Side-chain swaps in a minibinder for a copper(I)-binding protein

Target, a copper(I)-binding protein: MSVSQRSIMKRRAMWGLFALMMSAGTAHAQDLEVTDAQLRLLPGDLPAAGYFTLHNAGSDAVTLSGAESAAFAMTHMHLSTEEDGMASMKSVDQLEVATDETLEFAPGGYHLMFMKRQQPLEVGDEVEVTLQFEDQPPLPVTFEVVSPASM

Starting minibinder: SDDDEYFTEEEVASIVRQYEQLIEDLERELRRASGASRRRIRRLLREARQFFLEFLQYVREQQQ

In silico complex, binder last:
């Protein structure tokens, strides 16, 4: 049987043949599904918003710890909240996504905030955003650049 | 942490002015809007104000 046996044989090659871990982590990363990934531009130099849906079809919980893109100098995760009709926000360092859980980044909830644009962007462009995780490989995702009105 | 990860005082002032202009524009559009358009503009306005506050908090923490 199993996929793990191949990893063990590859380790022995370091001592005389070769050494390369089986891509078990890569296979596990393939169990994450990202849909509806959008980067919402605002006018001028204003920070952009990021939204997406992440579904964990894997067998273990994963912990989303951030995001990065070469198109911006800084990216942060935030949670919008409302207390007594007043806007509030909380910085989010980590989000656990359980097996079979769907995490939604959407207006009024969780979002990415992209700051200090490093390149020109226009509606219709595609931007690579790499989602960072605590215990598995980063996940590159293509975000579609959209206008505020499409939200 | 390099120069690209910080906002200069001039950049902060410019971004603040741009947020204020966006919010004013959305408020004007809201006064003209009805139905679903009005609900959409309210969401955009709430989000713009939220992001403005988040930006100001980021800049304050950057100065630490």
């Amino acid at each position: 049987m199993s996929v793990s046996q191949r990893s063990i044989m590859k380790r022995r090659a370091m001592w005389g043949l070769f050494a390369l871990m089986m891509s078990a982590g890569t296979a596990h990363a393939q169990d994450l599904e990202v849909t509806d990934a959008q980067l919402r531009l605002l006018p001028g130099d204003l920070p952009a918003a990021g939204y997406f849906t992440l579904h964990n079809a894997g067998s273990d919980a994963v912990t989303l710890s951030g995001a990065e893109s070469a198109a911006f100098a800084m990216t942060h995760m935030h949670l919008s909240t409302e207390e007594d009709g007043m806007a509030s926000m909380k910085s989010v360092d980590q989000l656990e996504v359980a097996t079979d859980e769907t995490l939604e980044f959407a207006p009024g909830g969780y979002h990415l905030m992209f700051m200090k644009r490093q390149q020109p962007l226009e509606v219709g462009d595609e931007v690579e955003v790499t989602l960072q995780f605590e215990d598995q490989p980063p996940l590159p995702v293509t975000f579609e650049v959209v206008s505020p009105a499409s939200m | 942490s390099d120069d690209d990860e910080y906002f200069t005082e001039e950049e902060v002032a410019s971004i603040v002015r741009q947020y204020e202009q966006l919010i004013e524009d959305l408020e004007r559009e809201l006064r003209r809007a009805s139905g679903a358009s009005r609900r959409r503009i309210r969401r955009l306005l709430r989000e713009a104000r939220q992001f403005f506050l988040e930006f100001l908090q980021y800049v304050r923490e950057q100065q630490q």

Every structure and binding outcome here is a computational prediction, and none comes from an assay.

Does Q63N do anything to binding at all? Prediction: not really, it's neutral. Position 63 lies at the end of the binder's second helix, where neither glutamine nor the shorter asparagine keeps in contact with the target. The starting design remains the incumbent, the best so far and the base for the next swap.

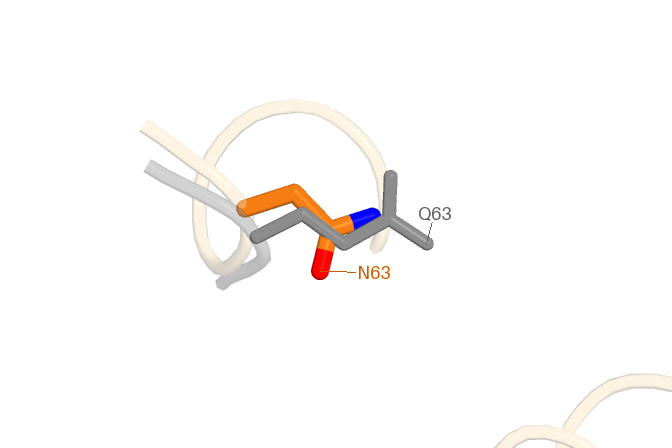
Q63N, with the old side chain in gray and the new one in orange; target residues, blue in these close-ups, are too distant to be drawn. In every panel, a dashed line is a polar contact in that particular model; the description keeps to bonds found in a majority of the models.

Is the effect of F51N on affinity positive, negative, or null? Prediction: null. In the binder's second helix, F51 rests against the target's A49, H111 and M113. The small, polar asparagine only grazes target L42, A49 and M113, while binder L44 picks up a contact with target A149. The ring appears dispensable despite the surface it covers, but the swap is not kept.

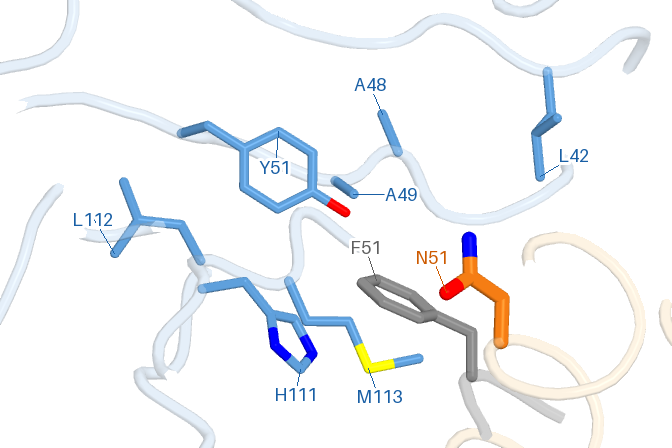
F51N, shown with target residues including L42, A49, H111 and M113.

Should I expect E5K to leave binding to the target intact, or change it? Prediction: leave it intact. This reverses a charge in the binder's N-terminal loop, yet glutamate and lysine alike just brush the target's M74. With no charged partner in contact, the sign probably matters little. The incumbent keeps E5.

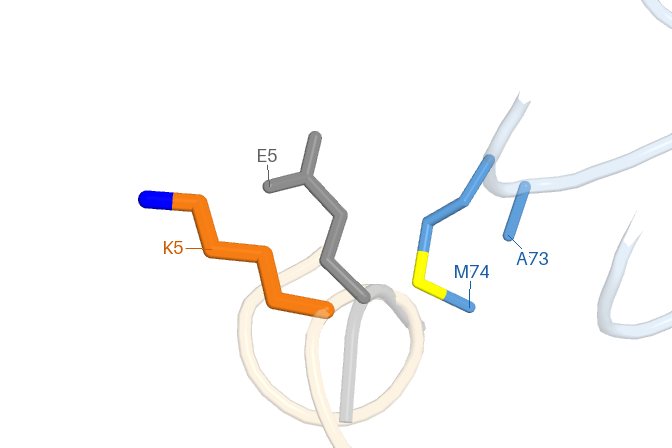
E5K beside target A73 and M74.

Evaluate Q50M: better binder, worse binder, or equivalent? Prediction: equivalent. Q50, in the binder's second helix, lies against target S80 and hydrogen bonds to the backbone of target S88. Methionine gives up that bond and nestles against target S80, A87 and H111. Elsewhere, binder D3 loses its backbone hydrogen bond to target K116. The added packing may offset the polar losses, and the incumbent stands.

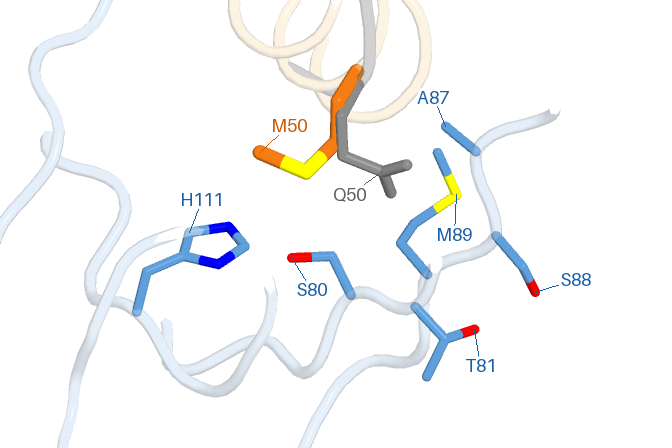
Q50M among target residues including S80, A87, S88 and H111.

Does Y19I do anything to binding at all? Prediction: yes, it weakens it greatly. Y19, in the binder's first helix, lies against L46 and P47 in a target loop. With isoleucine, the binder cannot be placed reliably on the target, so there are no new contacts to interpret. Hydrophobicity alone seems insufficient here, perhaps because a short, branched side chain cannot replace a flat ring against leucine and proline. Y19 stays.

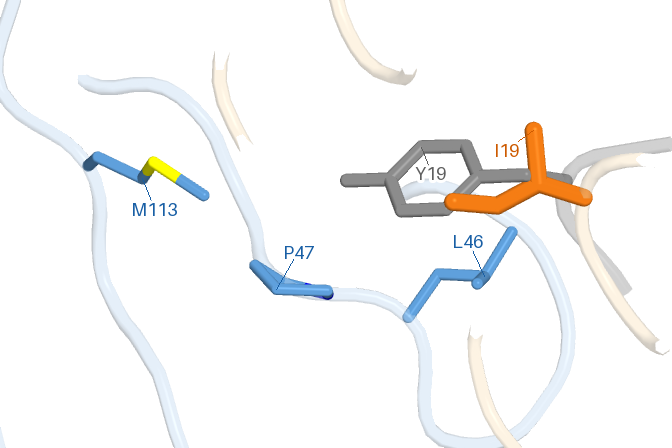
Y19I with target L46, P47 and M113.

Is the effect of D4E on affinity positive, negative, or null? Prediction: null. The swap lengthens an acidic side chain in the binder's N-terminal loop. Both versions only skim the target's A73, M74, K116 and Q118, and the extra reach yields no salt bridge to the lysine. The incumbent is unchanged.

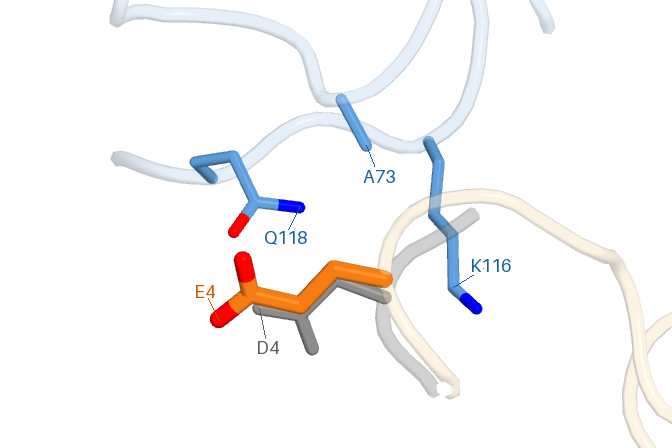
D4E near target A73, K116 and Q118.

Should I expect F51E to leave binding to the target intact, or change it? Prediction: leave it intact. The binder trades the ring's contacts with target A49, H111 and M113 for a salt bridge to target R40. Meanwhile, binder E54 no longer sits snugly against target H78. An acid can evidently find a partner from position 51, though here the gain may only balance the lost packing. The swap is set aside.

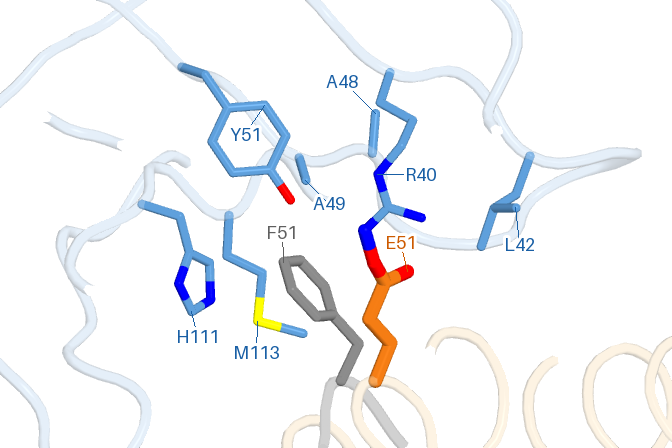
F51E with target residues including R40, A49, H111 and M113.

Evaluate E5S: better binder, worse binder, or equivalent? Prediction: equivalent. Serine settles against the target's M74, which glutamate only brushed, while binder D3 loses its backbone hydrogen bond to target K116. Acidic, basic and small polar residues all fare alike at this loop position, suggesting it contributes little. The starting design is still the incumbent.

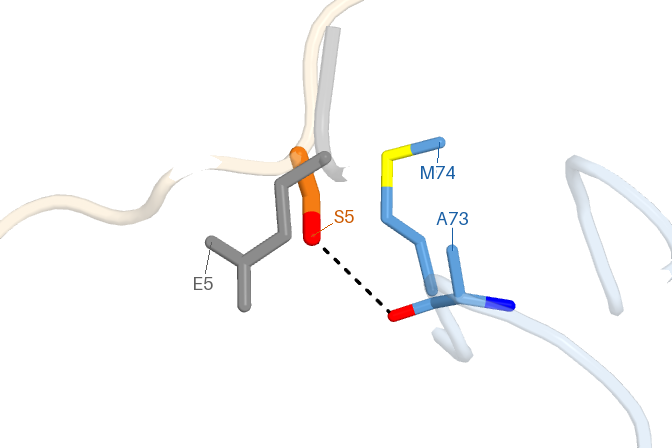
E5S next to target A73 and M74.

Does Y19R do anything to binding at all? Prediction: yes, it weakens it severely. Where tyrosine covers target L46 and P47, arginine makes only a glancing contact with L46. Binder F55 now meets target P47, and binder F51 loses its hold on target M113. A flexible, charged side chain is a poor match for this nonpolar patch, but isoleucine also fares badly, so the likelier common cause is loss of the tyrosine's shape. The incumbent keeps Y19.

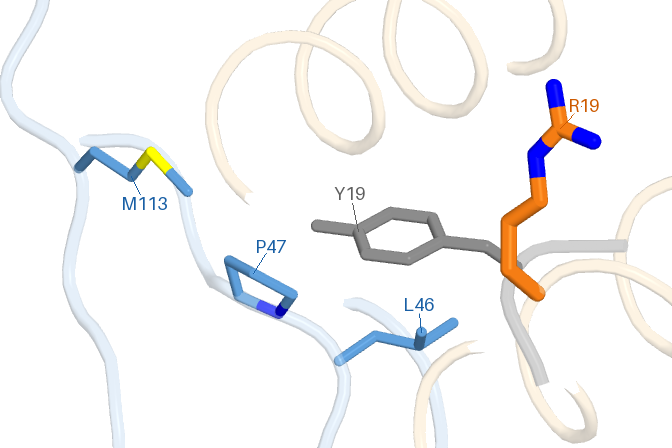
Y19R with target L46, P47 and M113.

Is the effect of Y58V on affinity positive, negative, or null? Prediction: positive. Late in the binder's second helix, Y58 touches the target's M74, H76 and M115. Valine retains H76 and M115 and lets go of M74. The contacts alone do not explain the gain, though a compact hydrophobic side chain may fit this strand surface more comfortably than a bulky ring. The Y58V design becomes the incumbent.

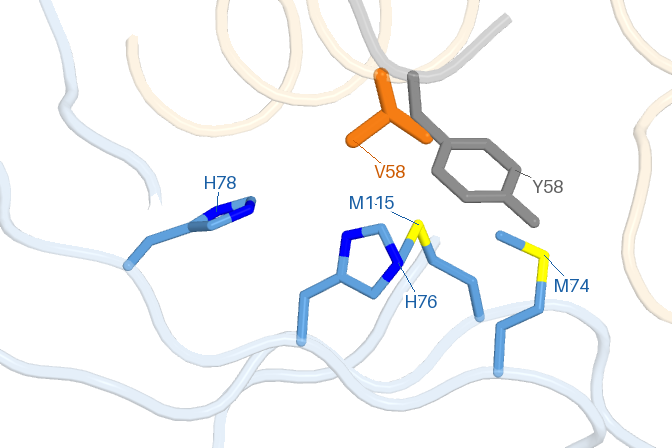
Y58V with target M74, H76, H78 and M115.

Should I expect F51D to leave binding to the target intact, or change it? Prediction: change it, for the better. Aspartate replaces the ring's contacts with target A49, H111 and M113 with a salt bridge to target R40. Other contacts shift too: binder R43 and Q57 gain hydrogen bonds to the backbones of target P148 and M89 respectively, and binder V58 reaches target M113. Binder Q50 loses its bond to the backbone of target S88.

The salt bridge may not be the whole explanation, since glutamate also forms it with no predicted benefit. The shorter acid might let the helix seat better, but glutamate and asparagine were tried with Y58 still present, so side-chain length and background cannot be separated. The incumbent is now F51D+Y58V.

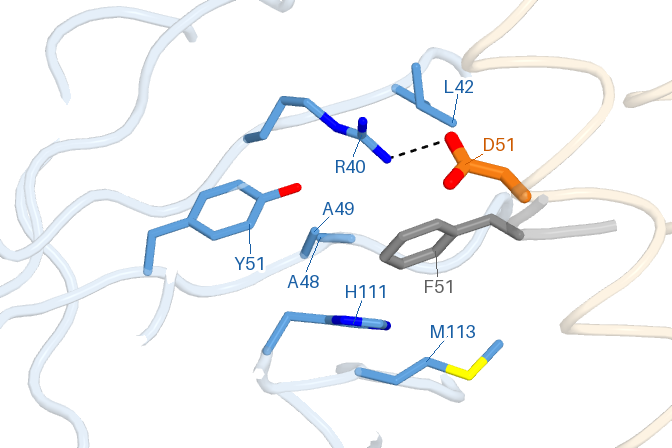
F51D with target residues including R40, A49, H111 and M113.

Evaluate Q57E: better binder, worse binder, or equivalent? Prediction: equivalent. From the binder's second helix, Q57 both leans on target M89 and hydrogen bonds to its backbone. Glutamate, similar in shape but unable to donate a hydrogen bond, keeps the packing and loses the bond. That bond therefore seems to add little on its own. The incumbent retains Q57.

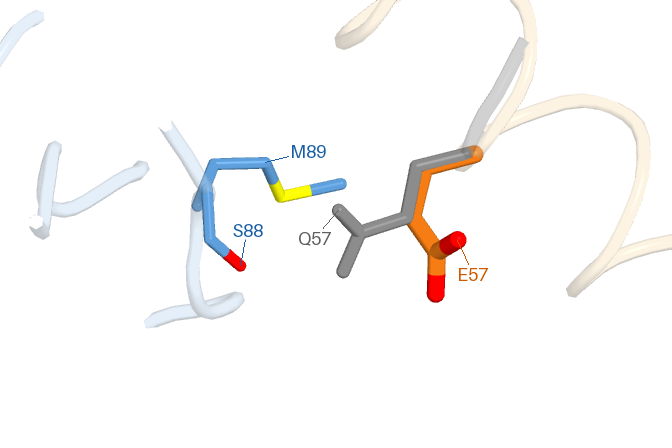
Q57E beside target S88 and M89.

Does E54M do anything to binding at all? Prediction: yes, it weakens it. E54, in the binder's second helix, hydrogen bonds to the target's H78 and H111 and fits against those histidines, M89 and M113. Methionine preserves all that packing, and binder Q50 even gains a contact with target M89, but the hydrogen bonds disappear. The histidines seem to need a polar partner, and filling the space does not compensate. E54 stays.

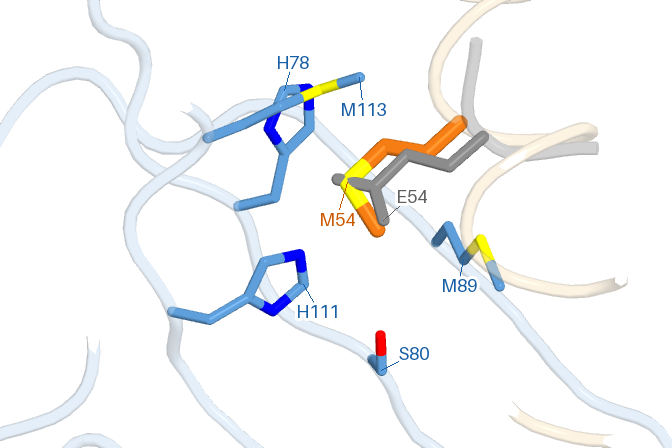
E54M among target H78, S80, M89, H111 and M113.

Is the effect of F55K on affinity positive, negative, or null? Prediction: strongly negative. F55, in the binder's second helix, only lightly touches target P47 and M113, yet lysine leaves the model without a dependable binding arrangement. Such faint contacts do not account for so large an effect. The ring may support the binder's own helix packing, or a charge may be unwelcome beside this nonpolar surface. The incumbent keeps F55.

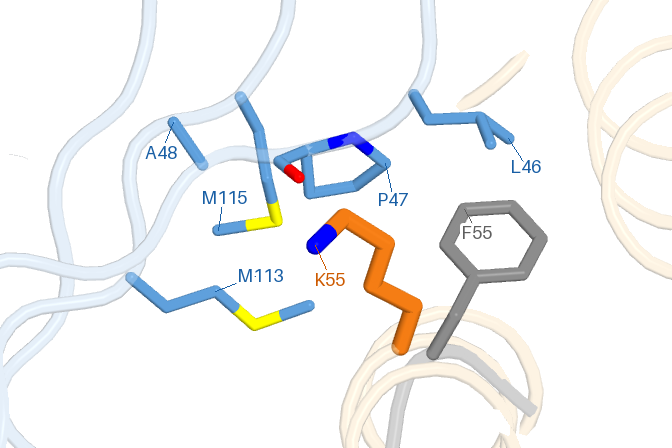
F55K laid onto the incumbent's pose, with target L46, P47, A48, M113 and M115.

Should I expect L53E to leave binding to the target intact, or change it? Prediction: leave it intact. Neither leucine nor glutamate makes a lasting contact with the target from this spot in the binder's second helix. Although it neighbors the sensitive E54, helical geometry points it in another direction, which probably explains the tolerance for a charge. The swap is not carried forward.

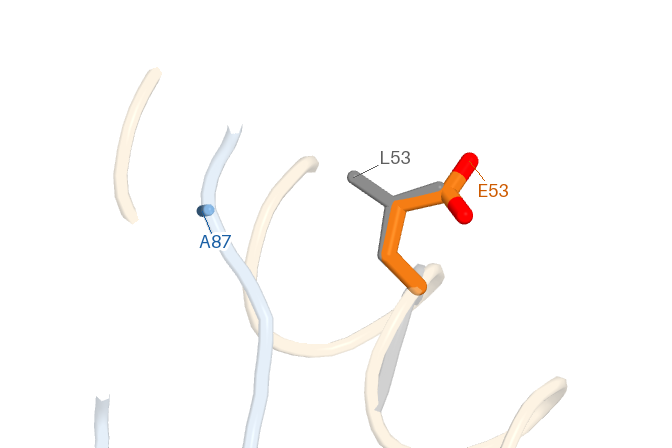
L53E near target A87.

Evaluate L53Y: better binder, worse binder, or equivalent? Prediction: equivalent. Unlike leucine, tyrosine reaches the target's A87 and S88. Binder Q50 regains its hydrogen bond to the backbone of target S88 and binder E54 adds one to target S80, while binder Q57 loses its bond to the backbone of target M89. The new contacts bring no net predicted benefit, possibly because they lie at the rim of the interface. The incumbent holds.

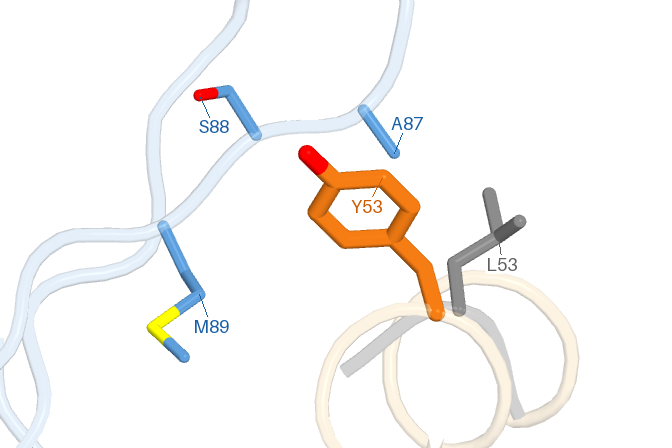
L53Y with target A87, S88 and M89.

The best design overall is F51D+Y58V, predicted to bind far better than the starting design and with a confidently modelled interface.

Final minibinder: SDDDEYFTEEEVASIVRQYEQLIEDLERELRRASGASRRRIRRLLREARQDFLEFLQVVREQQQ

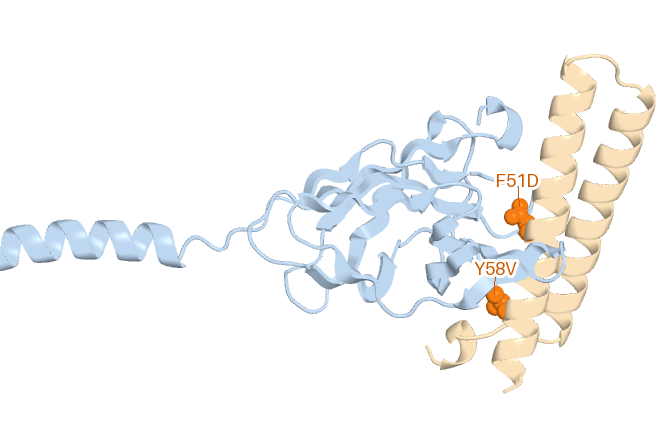
The whole final complex, with the target in pale blue, the binder in pale orange, and the swapped side chains D51 and V58 as orange spheres.

So what does this target want from a binder? The predictions favor tyrosine at binder position 19, against target L46 and P47, and phenylalanine at 55, near target P47 and M113. They favor glutamate at 54, hydrogen bonding to target H78 and H111, and a compact valine at 58, against target M113 and M115. With that valine in place, they favor aspartate at 51, paired with target R40.

Other contacts in the final model were never tested by a swap. Binder Y6, F7 and E11 gather around target K116, binder Q18 and L22 meet the target loop from L42 to L46, binder R43 and L44 engage target P148, and binder E47 also pairs with target R40.

The predictions argue against isoleucine or arginine at binder position 19, lysine at 55, and trading the hydrogen bonds at 54 for hydrophobic bulk. They are indifferent to the swaps tried at 4, 5, 50, 53, 57 and 63, even those that add contacts. Overall, they favor keeping the rings at 19 and 55 and giving the target's arginine and histidines well-placed acidic partners.